Substitutions in a minibinder against a YbaB/EbfC family protein

The starting design was an 86-residue helical minibinder lying against the helices of its target, a YbaB/EbfC DNA-binding family protein from Propionibacteriales. All structures and binding outcomes here came from prediction, and none was measured.

Target sequence: MGLLDRLRGRGGGGPDPTIVLDLDARREQLQALEQSLDALARLMREREDLMVNPGWRAKITEYDLVAGEAMQLRRGTPTREAILDLAFEVRPAVKGEVPAGLEQVAAQQEDALAAANRLAELLPGERR

Starting design: DFEEYKEKRIERMKFILKYINGEIRKLFEEALKLAKSPEEFQEVLIIFTEYLKSGEDEEEISAKKLKKLIKKLKRKNKKKSKKKKQ

On the binder's first helix, Tyr5 rested on target Met71, Arg9 formed salt bridges with target Glu34 and Asp38, and Arg12 paired with target Asp38 and Asp64 while close to the like-charged target Arg45. Binder Phe15, Ile16 and Tyr19 covered a patch formed by target Arg45, Met51, Arg57 and Ile60. The binder's third helix ran along the target from Arg57 to Gly68, with binder Lys53 bridging to target Glu62. In the following loop, binder Glu56 paired with target Arg57.

1. The mutant carrying I16Y and K53W was predicted to bind far worse than the starting design. Binder Ile16 had nestled against target Arg57 and Ile60, and Lys53 had paired with target Glu62. The mutant could not be placed reliably. Crowding by the aromatic rings or loss of the charge pair could have been responsible.

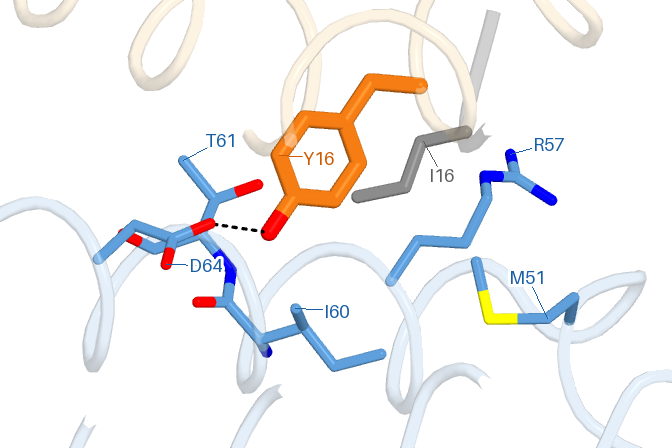
Binder substitution I16Y near target Arg57 and Ile60, with the old side chain gray, the new one orange and target residues blue. Each close-up shows one of several predicted models, with close polar atoms joined by dashes; only those that persist from model to model count as bonds in the text.

2. I16G alone underperformed the starting design by a wide margin in silico, and no dependable binding mode emerged. Glycine offers no side chain to target Arg57 and Ile60 and also tends to loosen helices, so both the packing and the binder's first helix may have suffered.

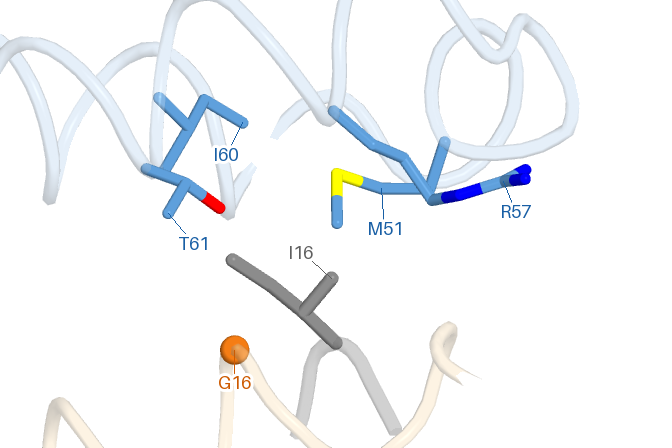
Binder substitution I16G among target Met51, Arg57, Ile60 and Thr61.

3. With R9H and F15L, the modelled interaction got weaker. Binder His9 touched target Asp64 but lacked the arginine's salt bridges to target Glu34 and Asp38. Leu15 still met target Arg45 but no longer reached target Met51. Either smaller side chain could have caused the decline, which came despite a new bridge from binder Lys8 to target Asp38.

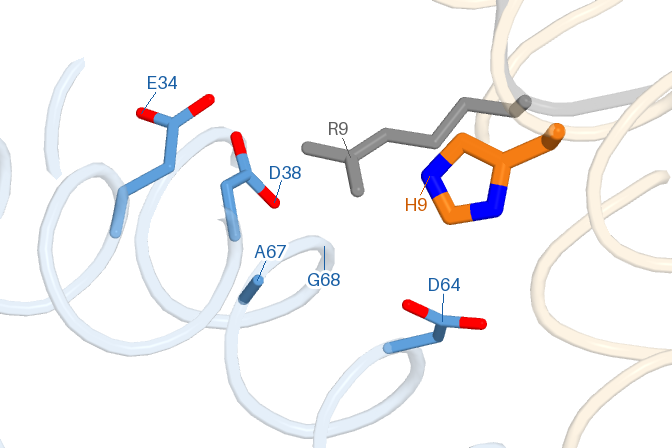
Binder substitution R9H with target Glu34, Asp38 and Asp64.

4. The E39Y mutant was expected to be a weaker binder than the starting design. This position on the binder's third helix only grazed target Gln72, whether it held glutamate or tyrosine, so the contacts did not explain the result.

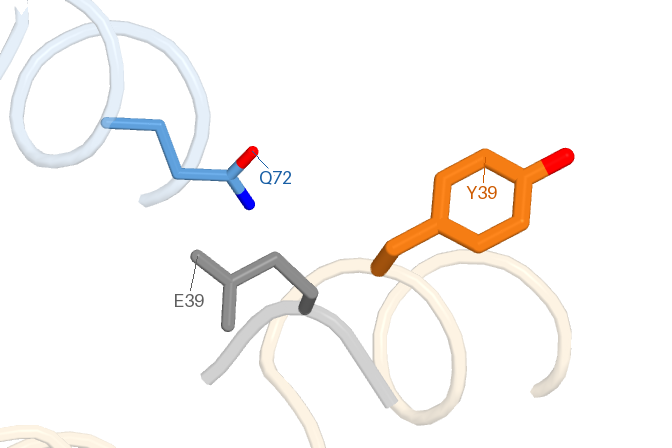
Binder substitution E39Y beside target Gln72.

5. Y19V with K53N made the modelled interaction much weaker. Binder Tyr19 had lain against target Met51 and Arg57, and Lys53 had complemented target Glu62. Valine has less reach than tyrosine and asparagine carries no charge, but with no trustworthy complex and both changed together, their effects could not be separated.

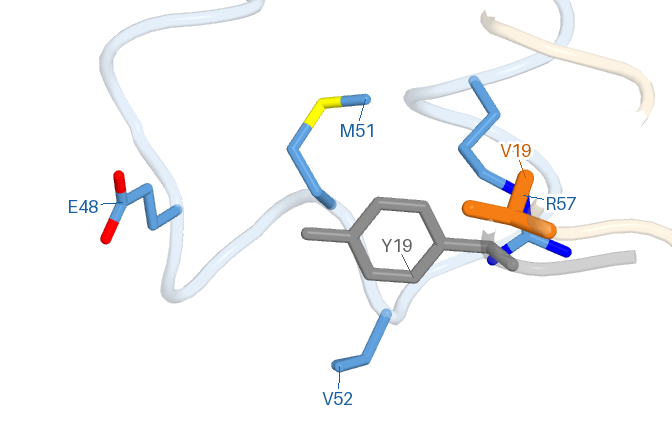
Binder substitution Y19V with target Glu48, Met51, Val52 and Arg57.

6. Y19I on its own was predicted to bind far worse, and its position on the target was uncertain. Hydrophobicity alone therefore seemed insufficient here. A flat aromatic ring can lie against methionine and arginine side chains, which plausibly suited target Met51 and Arg57 better than a short, branched group did.

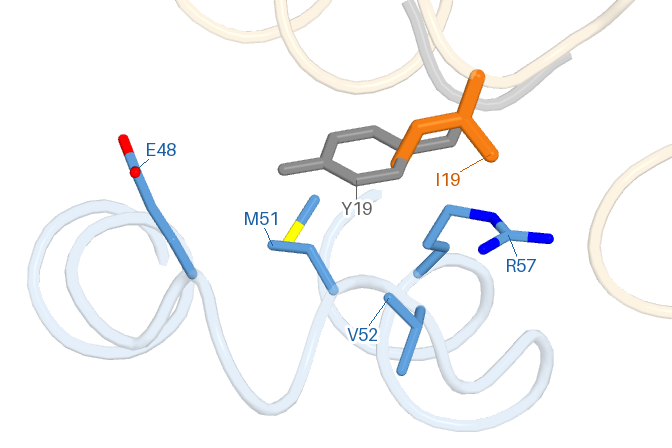
Binder substitution Y19I, laid onto the earlier design's pose, near target Met51 and Arg57.

7. K8R together with E39G underperformed in silico. Neither lysine nor arginine at binder position 8 held a steady contact, and position 39 still only brushed target Gln72. Binder Arg9 even gained a hydrogen bond to the backbone of target Asp64. The contacts offered no explanation, although glycine may have destabilized the third helix.

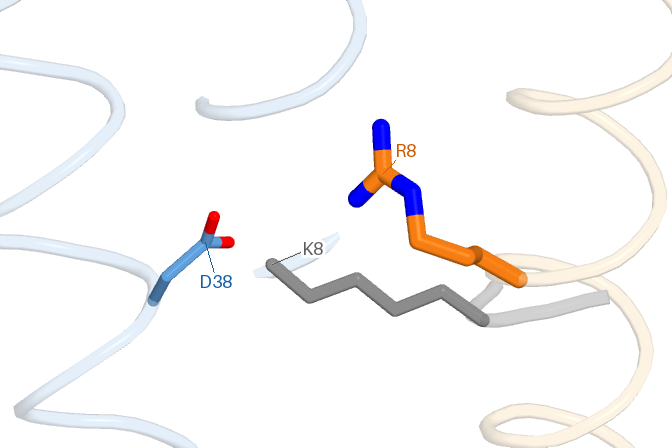
Binder substitution K8R near target Asp38.

8. T49I was predicted to bind better than the starting design and became the best design so far. On the third helix, binder Thr49 had touched target Glu62, whereas Ile49 reached target Thr61 as well. Isoleucine keeps threonine's branched shape and adds nonpolar surface, which probably improved the fit. Binder Tyr5 and Gln42 gained packing against target Gln72 and Leu65, respectively, while binder Leu45 and Leu52 left target Thr61 and Arg12 lost its bridge to target Asp64.

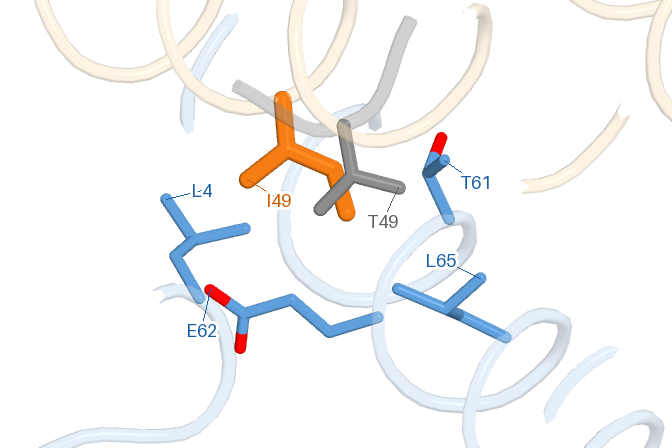
Binder substitution T49I with target Thr61, Glu62 and Leu65.

9. I49R weakened the modelled interaction relative to the new best design so far. Binder Arg49 lay against target Glu62 and Leu65, but it gave up target Thr61 and formed no salt bridge with the glutamate. Binder Tyr5 and Pro38 also lost target Gln72. Compact packing apparently mattered more here than a complementary charge.

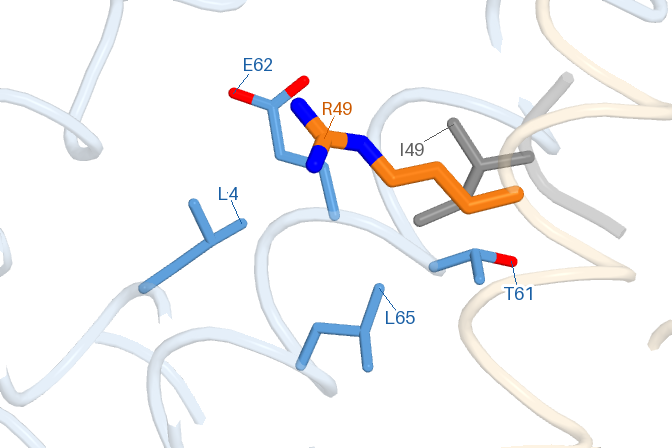
Binder substitution I49R near target Thr61, Glu62 and Leu65.

10. The mutant with R9F and Y19H was expected to be a far weaker binder, and it had no convincing placement. Phenylalanine could not replace the salt bridges from binder Arg9 to target Glu34 and Asp38, and histidine offered target Met51 and Arg57 a smaller, more polar ring. Either loss might have contributed.

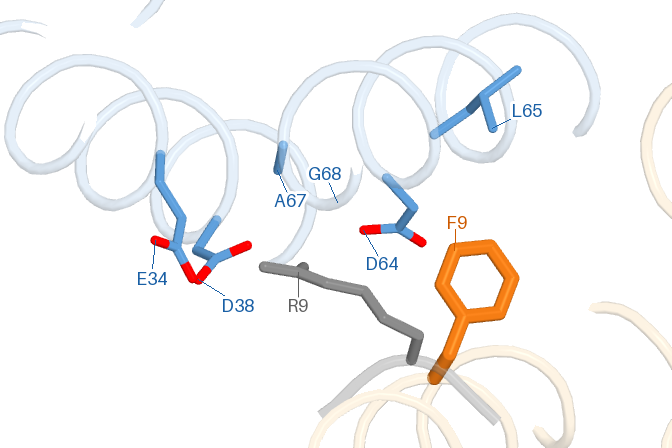
Binder substitution R9F with target Glu34, Asp38, Ala67 and Gly68.

11. Combining I49S and E56V led to much worse predicted binding, with no reliable complex to inspect. Serine would supply little of the nonpolar surface that binder Ile49 had set against target Thr61 and Glu62. Valine in the binder's loop could not keep the salt bridge to target Arg57. Neither substitution was tested alone.

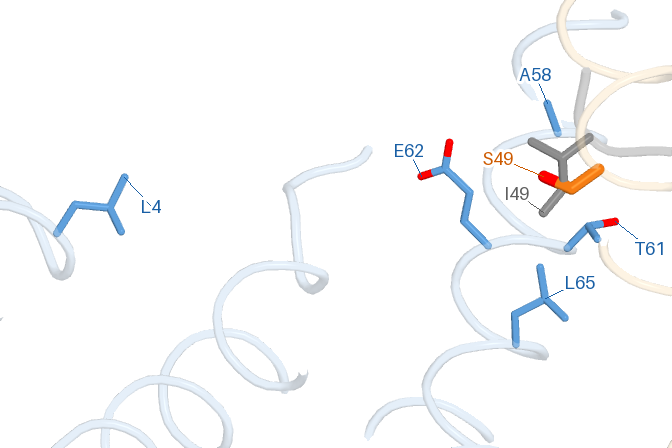
Binder substitution I49S near target Ala58, Thr61 and Glu62.

12. Y19M heavily underperformed the best design so far in silico and settled into no clear binding mode. Even a long, flexible hydrophobic side chain did not stand in for tyrosine against target Met51 and Arg57. Together with Y19I, this suggested a need for tyrosine's ring, its hydroxyl or both.

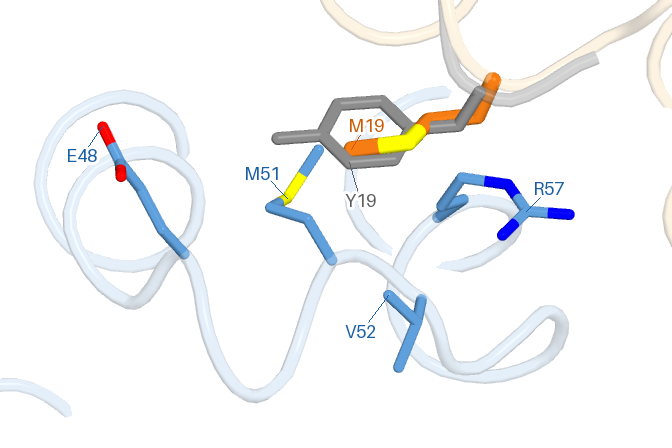
Binder substitution Y19M among target Glu48, Met51, Val52 and Arg57.

13. With I46K and L52I, the binder was predicted to bind worse. In the best design so far, binder Ile46 had touched target Leu4 and Leu7, whereas Lys46 found no steady partner. Ile52 kept the leucine's contacts with target Arg57 and Ala58. Lost hydrophobic packing was a possible cause, but so was the altered branching at position 52.

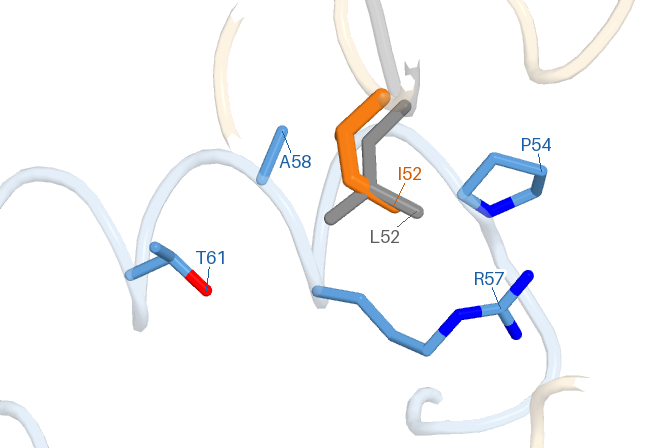
Binder substitution L52I with target Pro54, Arg57, Ala58 and Thr61.

14. Q42F and L52M together strengthened the modelled interaction, and both were carried forward alongside T49I. Binder Phe42 met target Leu7, where Gln42 had met target Leu65, and Met52 lay on target Thr61 instead of Arg57 and Ala58. Binder Arg9 traded its salt bridges for a hydrogen bond to the backbone of target Asp64, with which binder Arg12 paired again. Added nonpolar surface or methionine's flexibility may have helped, but neither was isolated.

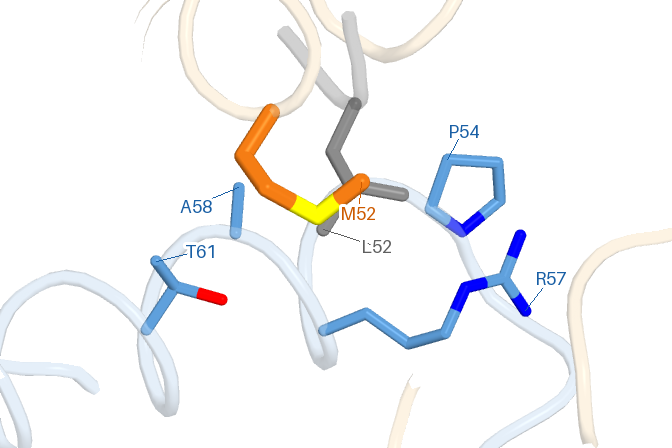
Binder substitution L52M near target Arg57, Ala58 and Thr61.

15. R12K with M52L was expected to give a much weaker binder, and its placement was unresolved. Binder Arg12 had bridged to target Asp38 and Asp64, and Met52 had rested on target Thr61. Lysine may have been too short to keep those bridges. Leucine had served at position 52 in earlier designs, so any penalty from it presumably depended on the other substitutions.

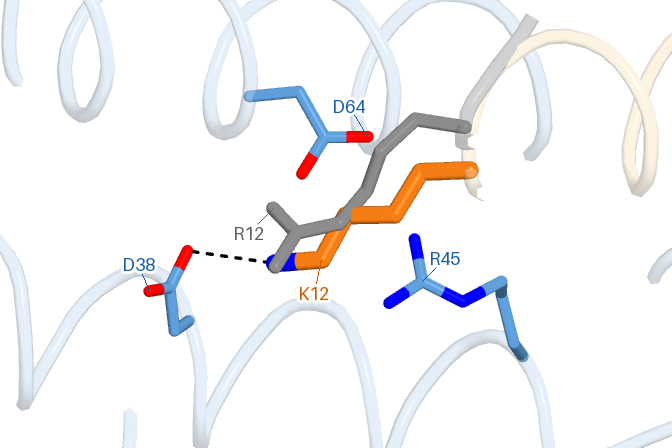
Binder substitution R12K with target Asp38, Arg45 and Asp64.

16. R12K with L45Q outperformed the best design so far in silico, and both substitutions were kept. Binder Lys12 lay against target Asp64 and the like-charged Arg45 without the former salt bridges, while binder Arg9 recovered its bridges to target Glu34 and Asp38. Binder Gln45 touched target Leu65, where Leu45 had touched target Leu7. Lysine was thus acceptable at position 12 in this setting, suggesting that the accompanying substitution mattered, though neither change could be credited alone.

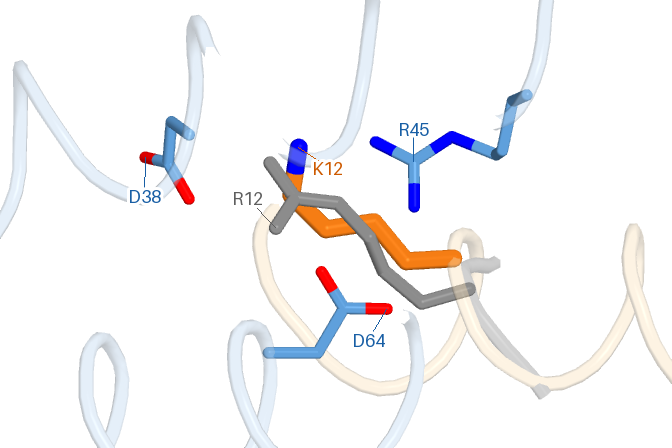
Binder substitution R12K beside target Asp38, Arg45 and Asp64.

17. K36E and I46K left predicted binding about the same and were not retained. Binder position 36, in a loop, had no lasting target contact with either charge. Lys46 touched target Leu65 as Ile46 had, plausibly through its aliphatic stem. This tolerance hinted that the decline in mutant 13 arose from L52I or from the different surroundings of position 46 in that design.

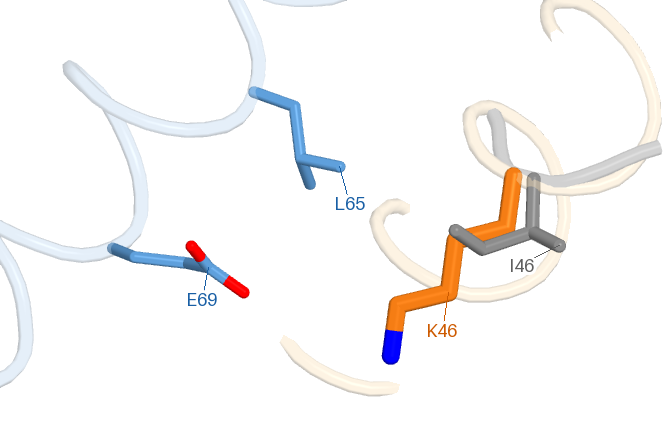
Binder substitution I46K near target Leu65 and Glu69.

18. The mutant with Y5F and E40Q performed on a par with the best design so far in silico and did not replace it. Binder Phe5 kept the tyrosine's contacts with target Gly68, Met71 and Gln72, so the hydroxyl appeared dispensable. Binder position 40 made no consistent contact before or after.

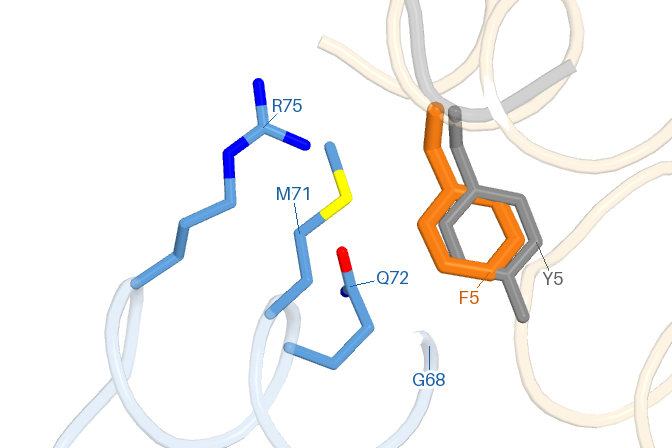
Binder substitution Y5F with target Gly68, Met71, Gln72 and Arg75.

The best design overall was mutant 16, which carried R12K, Q42F, L45Q, T49I and L52M. It was predicted to bind far better than the starting design, and its interface was modelled with confidence.

Final design: DFEEYKEKRIEKMKFILKYINGEIRKLFEEALKLAKSPEEFFEVQIIFIEYMKSGEDEEEISAKKLKKLIKKLKRKNKKKSKKKKQ

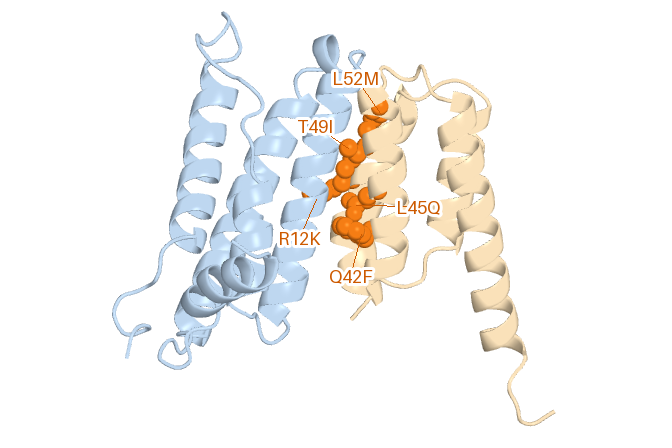
The whole final complex, with the target pale blue, the binder pale orange and the side chains that differ from the start as orange spheres.

On the binder's first helix, the predictions favored tyrosine at position 19 against target Met51 and Arg57, and isoleucine at 16 against target Arg57 and Ile60. On the third helix they favored isoleucine at 49, over target Thr61 and Glu62. These preferences had the clearest support, because each was tested by single substitutions.

Paired substitutions gave more tentative support to binder Arg9 facing target Glu34 and Asp38, Phe15 on target Arg45 and Met51, and the charge pairs from binder Lys53 to target Glu62 and binder Glu56 to target Arg57. Binder Phe42 with Met52, and Lys12 with Gln45, were favored as pairs. Binder position 5 accepted either tyrosine or phenylalanine, and position 46 tolerated lysine in the final setting.

The predictions argued against aliphatic replacements for binder Tyr19, glycine at 16, arginine at 49 and tyrosine at the peripheral position 39. Overall, they favored close-fitting aromatic and nonpolar side chains along the target's helices, with complementary charges around them.